Substitutions in a nanobody designed against an NmrA-like protein

The target was an NmrA-like domain-containing protein from Dothideomycetes, possibly a single domain of it.

Target sequence: MYIDFVPSLVGTENIIRGPAGSGRVSIVAREDIARLAAAVLADPDRYVGVTYDVTGREALSMEEIAATIGAARGREVRFYDETVEEAYASREGYGVPGWQLDAWVSTYTAIRSGILAPVSNALEYVTGRAPMTLAEYFGANPE

Starting nanobody, numbered sequentially and not by an antibody scheme: EVQLVESGGGVVQPGGSLRLSCVASRIIVGEIIMAWYRQTPGNQRDWLATILRGGITGYADSVKGRFTVSRDNAKNTVYLQMNSLRPEDTALYYCRDYSNNYWGQGTLVTVSS

This is the structural model for those sequences.
């Protein structure tokens, strides 16, 4: 999950909703991924045959993501932990194919499972600078 | 289990100041997101201020410039410094462990002329 996408999760009434439970996700800014790619392309022989897990700097729950957005915006943002059934029901009005609904809902259930929580130091190791946190991203992109 | 204990509430005249404290147990306040809320009779709890893991703070527009959230990791305590208090600030004030969703019992602040 990209940090850049996170603001779009906030729906009406300042609520993010989805079946994430208390799961955590290590989100990363697209700018930081671009820095990694630039560093690799600038010295390709150094990185031949190497695979990195690219992650953000910290794992956050959806509650913590909502709190961070709210602090940046000067408003409370809440997270509503839906059941899977609720998540499909709440998204019916978008008029999208069933595979798109599955993709949206599965992002949150992946968070719930914990599979998105691991944090690596690959970005800092390759680029010499840690990736930005969600809070730092909002400081750089005020509303 | 996490316990949050607010204190420092009381009666103060308009224009006065108070510092609320929230002492935490079984968590480390510097490693989580902490927030302050208040509640007036007949209303929902209103978010006031948040302090993030890195010490970055955010405030509701209604209190920005008058209230300051801070923390003292050595005392495992979060503070709300309230200045230029107004009668409409009269409320029950709560701290919240946002990361684990625990609430304190609240401390009453009364601002009256």
């Amino acid at each position: 999950m990209y940090i850049d996408f996170v603001p779009s999760l906030v729906g009406t009434e300042n609520i993010i909703r989805g079946p994430a439970g208390s799961g955590r996700v290590s989100i990363v800014a697209r700018e930081d991924i671009a820095r990694l790619a630039a560093a690799v392309l600038a010295d390709p022989d150094r990185y031949v045959g190497v695979t990195y897990d690219v992650t953000g700097r910290e794992a956050l729950s959806m509650e913590e993501i909502a709190a961070t957005i709210g602090a940046a915006r000067g408003r409370e943002v809440r997270f509503y932990d839906e059941t899977v059934e609720e998540a499909y029901a709440s998204r019916e009005g978008y008029g999208v194919p069933g595979w798109q609904l599955d993709a949206w809902v599965s992002t949150y259930t992946a968070i719930r499972s914990g599979i998105l929580a691991p944090v690596s130091n690959a970005l800092e190791y390759v680029t010499g600078r840690a990736p930005m946190t969600l809070a730092e991203y909002f400081g750089a992109n005020p509303e | 289990e996490v316990q949050l204990v607010e204190s420092g509430g009381g009666v103060v005249q308009p224009g006065g100041s108070l510092r609320l404290s929230c002492v935490a147990s079984r968590i480390i306040v510097g490693e989580i997101i902490m927030a302050w809320y208040r509640q007036t009779p007949g209303n929902q709890r209103d978010w006031l201020a948040t302090i993030l893991r890195g010490g970055i703070t955010g405030y509701a527009d209604s209190v920005k410039g008058r209230f300051t959230v801070s923390r003292d990791n050595a005392k495992n305590t979060v503070y709300l410094q309230m200045n230029s208090l107004r009668p409409e600030d009269t409320a029950l004030y709560y701290c919240r462990d946002y990361s684990n969703n625990y609430w304190g019992q609240g401390t009453l602040v009364t601002v009256s002329s």

All structures and binding outcomes described here came from computed predictions, and none was measured.

The first variant carried G55D in CDR2 of the binder, where the glycine had no persistent contact with the target. It was predicted to bind more strongly than the starting design and became the working design. D55 made no lasting contact either. Elsewhere, the backbone of binder S99 gained a hydrogen bond to target R24, while binder I33 lost contact with target A67 and binder Y98 lost a hydrogen bond to the backbone of target V77. Any benefit was probably indirect.

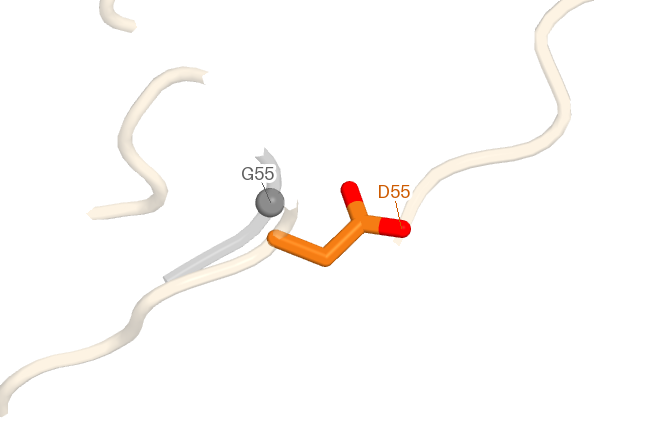
G55D, with the old residue in gray and the new one in orange; target residues, blue in these close-ups, are too distant to appear here. Throughout, dashed lines are the polar contacts of just the one model drawn; the discussion ignores those that don't recur across predictions.

R53F replaced a CDR2 arginine that formed salt bridges with target E58 and E64. With this substitution, the binder's hold was predicted to loosen, and the arginine was kept. F53 only grazed target E58, L60 and E64. Binder T50 also lost its contact with target A71, and S99 its bond to target R24. An uncharged ring cannot pair with carboxylates, which probably accounted for the decline.

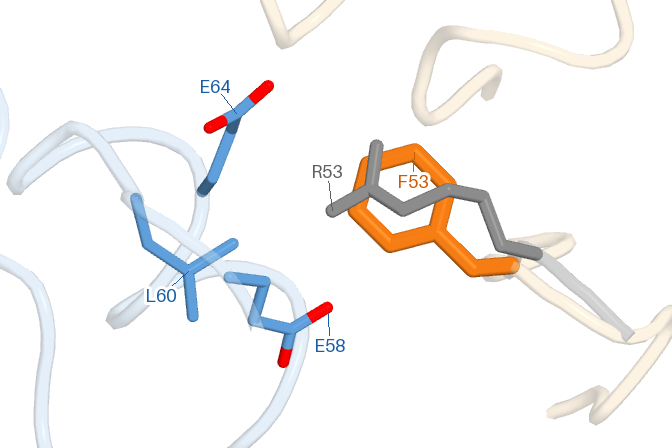
R53F with target E58, L60 and E64.

I33V and T57R were introduced together. Binder I33, in CDR1, rested against target E64, while T57, in CDR2, had no regular partner. The variant behaved in the prediction as a severely compromised binder and was discarded. It could not be placed reliably on the target. Valine may have been too short to reach E64, or arginine poorly accommodated at 57, but the effects could not be separated.

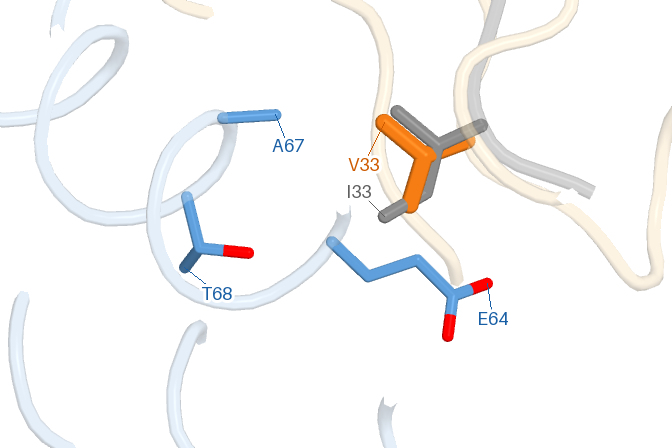
I33V with target E64, A67 and T68.

G58F added an aromatic ring at a CDR2 position where the binder's glycine lightly touched target A71. This variant was predicted to bind far more weakly than the working design and was dropped. No dependable binding arrangement emerged. A glycine already so near the target helix probably left too little room for phenylalanine.

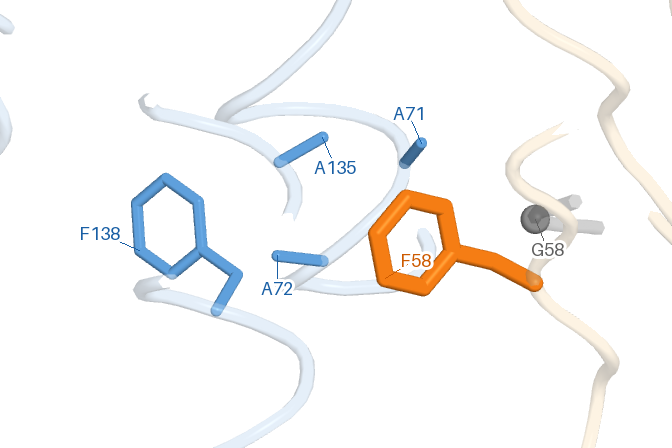
G58F with target A71, A72, A135 and F138.

Y98K changed the CDR3 tyrosine that lay against target A67. With lysine present, the modelled hold loosened greatly, and tyrosine was retained. The binder's position on the target became uncertain. Although acidic target residues were nearby, the methyl group of A67 offers a nonpolar surface, which a charged side chain was probably ill suited to cover.

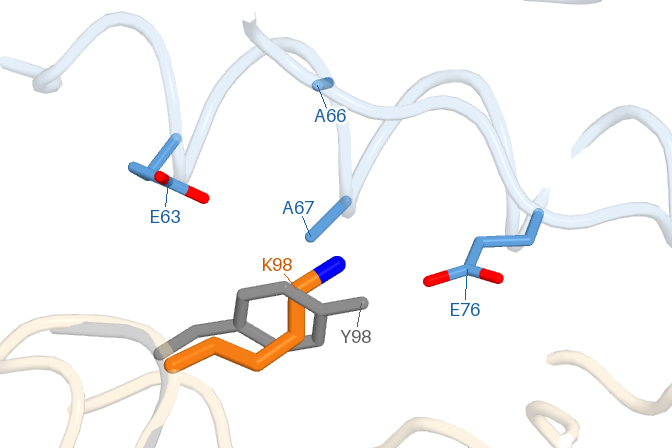
Y98K, superimposed on the working design's pose, with target E63, A66, A67 and E76.

L52H and R53H altered adjacent CDR2 residues of the binder. The leucine contacted target T68, and the arginine paired with target E58 and E64. The double variant was modelled as a much poorer binder and was set aside. No trustworthy complex was obtained. Histidine is more polar than leucine and mostly uncharged at neutral pH, so both the packing and the salt bridges may have suffered, though neither substitution could be blamed alone.

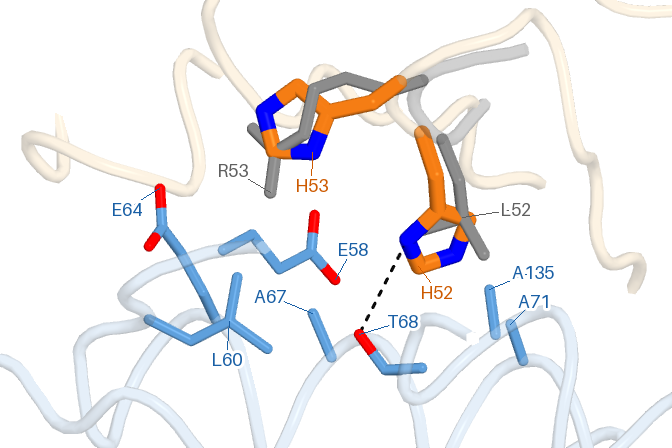
L52H and R53H with target E58, L60, E64, A67, T68, A71 and A135.

V29F enlarged a CDR1 residue that did not consistently touch the target. This binder was predicted to bind more strongly and became the working design, now carrying G55D and V29F. F29 also stayed clear of the target. The ring might have helped to settle the loop, but the contacts did not explain the gain.

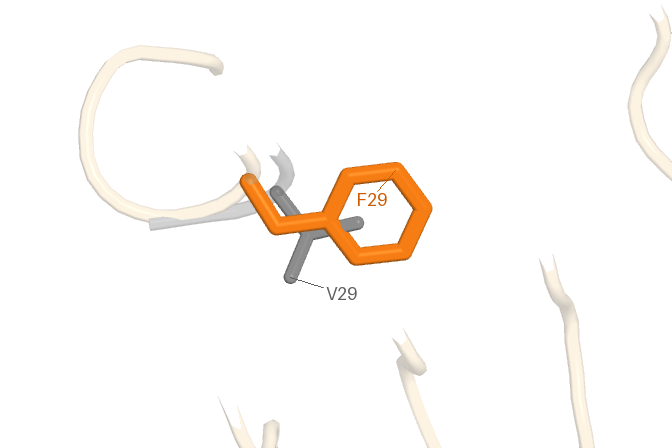
V29F, with no target residue near enough to be shown.

E31D shortened an acidic CDR1 side chain that likewise had no stable target contact. The predicted hold remained about the same, and the substitution was not adopted. D31 found no partner on the target. Keeping the charge at a position outside the interface probably changed little that mattered.

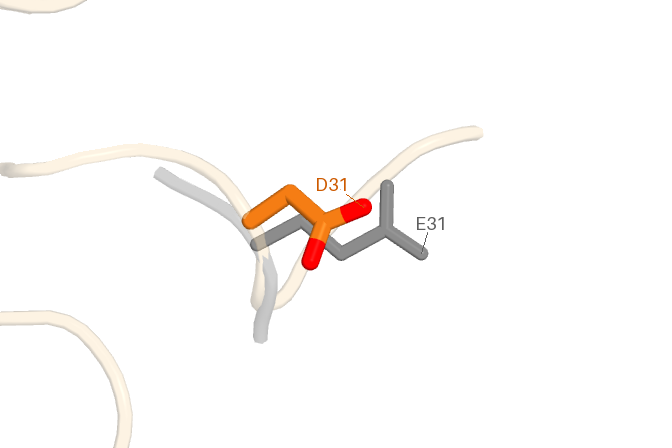
E31D, with no target residue within drawing range.

T57I was combined with Y98S. Binder T57 had no sustained contact, whereas Y98 covered target A67. The variant behaved computationally as a badly weakened binder, leaving the working design unchanged. Its placement on the target was unreliable. A small, polar serine would cover little of the surface that tyrosine had occupied, a plausible cause, although T57I may also have contributed.

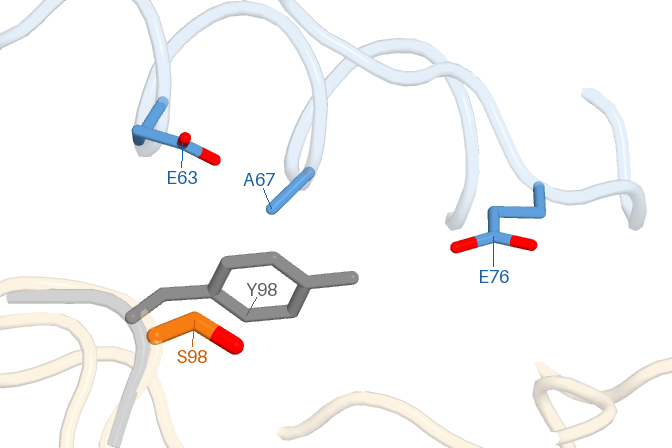
Y98S, overlaid on the working design's pose, with target E63, A67 and E76.

Y98P put proline in place of the same binder tyrosine and its contact with target A67. This variant was predicted to bind much more weakly and was not kept. P98 merely brushed target E63, the A67 contact was gone, and binder S99 lost its backbone hydrogen bond to target R24. Proline is nonpolar, but it probably lacked the necessary reach, and its constrained backbone may have distorted CDR3.

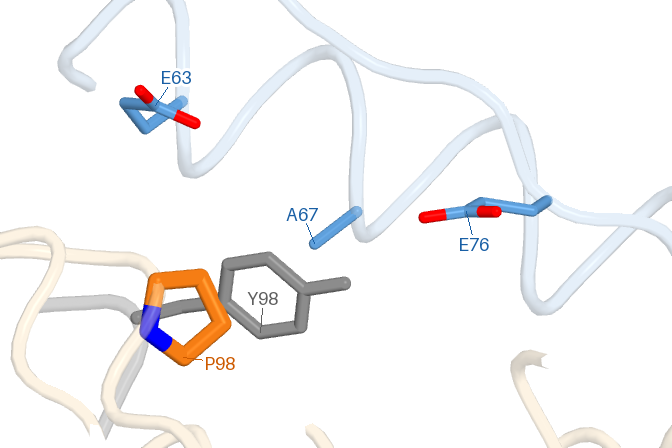
Y98P with target E63, A67 and E76.

Y98M exchanged the tyrosine lying against target A67 for a flexible, nonpolar side chain. With methionine present, the binder's hold was expected to stay roughly level, and the working design kept Y98. M98 preserved the A67 contact. Binder S99 gained packing against target E64 but lost its bond to target R24, so that bond appeared dispensable. Set beside lysine and proline, methionine suggested that position 98 needed an uncharged side chain long enough to cover A67, and that it need not be aromatic.

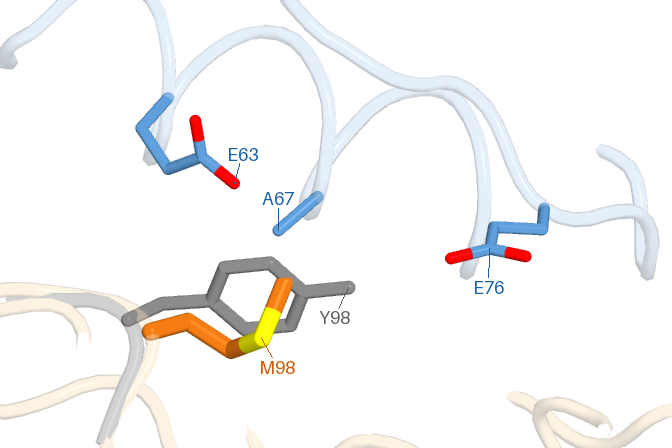
Y98M with target E63, A67 and E76.

I33Q and R53Y changed binder residues that both met target E64. I33 leaned against it, and R53 now formed a salt bridge with it while lying near the like charge of target R24. The variant was computed to be a greatly impaired binder and was rejected. The prediction did not settle on a credible complex. Tyrosine would remove any repulsion from R24 but also the salt bridge, and glutamine would make position 33 polar. Harm from losing the charge would agree with R53F, but its share here was unknown.

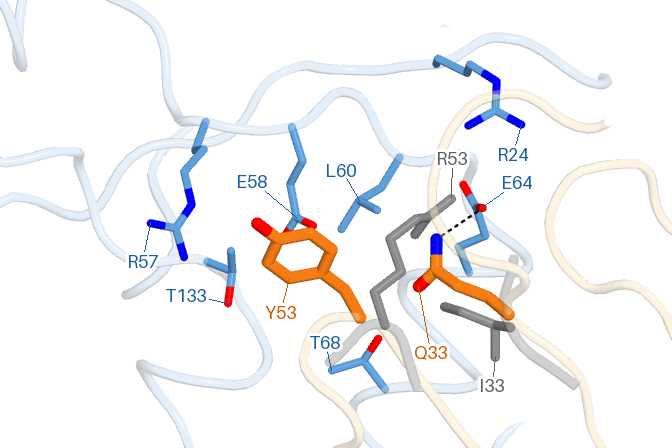
R53Y and I33Q with target R24, R57, E58, L60, E64, T68 and T133.

Y59E replaced a CDR2 tyrosine that made only glancing contact with target A71 and G74. This binder was predicted to bind about as strongly as the working design and was not carried forward. E59 kept the same faint contacts. Binder W47 gained contact with target G70, and binder D61 settled against target G74 with a hydrogen bond between their backbones. These additions brought no clear net benefit, and position 59 seemed peripheral enough to tolerate very different chemistry.

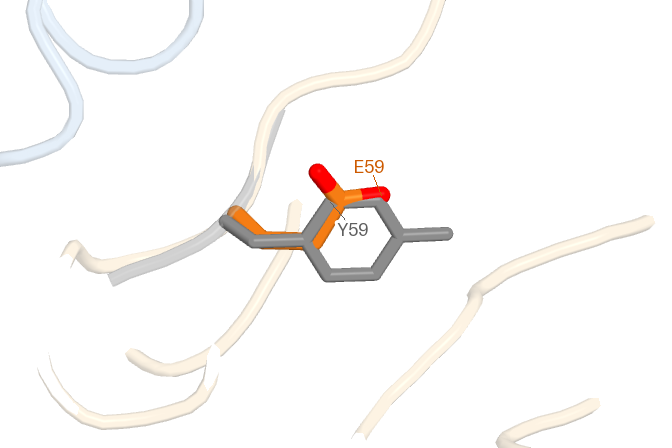
Y59E, with no target residue close enough to be drawn.

L52A and Y98W shrank one binder residue and enlarged another. L52 lay against target T68 and A71, and Y98 against target A67. With both substitutions present, the predicted hold loosened sharply, and neither was retained. The variant had no well-defined position on the target. Alanine may have left a gap over the helix, or tryptophan may have been too bulky beside A67; the pairing left both possibilities open.

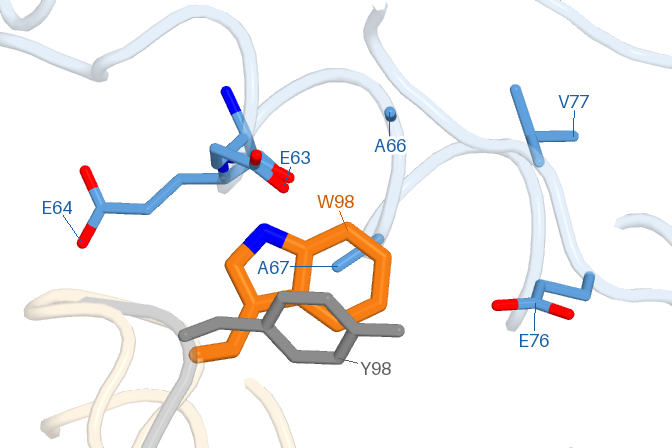
Y98W, placed on the working design's pose, with target E63, E64, A66, A67, E76 and V77.

I32S in CDR1 was paired with N100Y in CDR3, both at binder positions without lasting target contact. The variant behaved in the prediction as an improved binder and became the working design. Neither S32 nor Y100 engaged the target consistently. Each sat next to an interface residue, I33 and S99 respectively, and might have influenced its positioning, but the contacts gave no explanation and neither substitution could be credited separately.

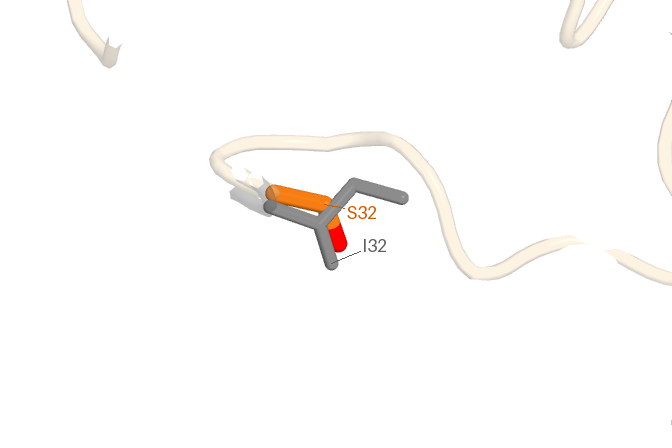
I32S, with no target residue near enough to appear.

The best design overall carried V29F, I32S, G55D and N100Y. It was predicted to bind far more strongly than the starting nanobody, with moderate confidence in the modelled interface.

Final sequence: EVQLVESGGGVVQPGGSLRLSCVASRIIFGESIMAWYRQTPGNQRDWLATILRGDITGYADSVKGRFTVSRDNAKNTVYLQMNSLRPEDTALYYCRDYSYNYWGQGTLVTVSS

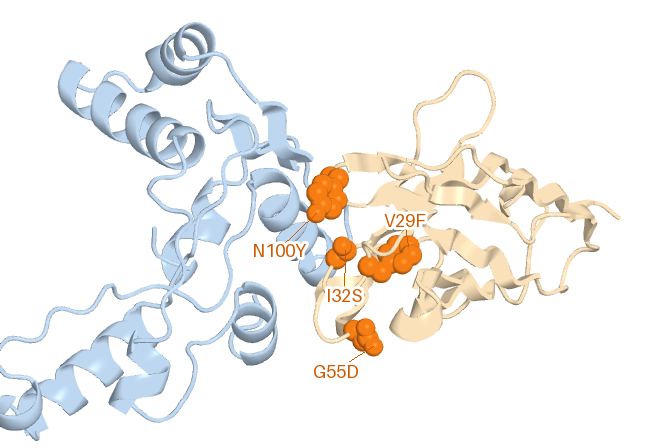
The final complex, with the target in pale blue, the binder in pale orange and the side chains that differ from the start as orange spheres.

The predictions favored a binder that covered the target's helical surface around A67, T68 and A71 with uncharged side chains and met the neighboring glutamates with positive charges. Binder position 98, against target E63 and A67, was suited by tyrosine or methionine. Arginine was preferred to phenylalanine at 53, and in the final model R53 paired with target E58 and binder R96 with target E63. Binder I33 lay against target E64, and L52 against target T68 and A71. Both appeared worth keeping aliphatic and at their original size, although they were changed only alongside other substitutions.

The remaining contacts came from binder residues that were never varied. W47 covered target A71 and the G74 to E76 stretch of loop, Y37 hydrogen-bonded to target E76, T50 touched target A71, and S99 hydrogen-bonded to target E64 and R24.

The predictions argued against lysine or proline at binder position 98, a bulky ring in place of G58, and loss of the positive charge at 53. They favored keeping the contacting residues and varying those around them, since every predicted gain came from positions with no persistent target contact.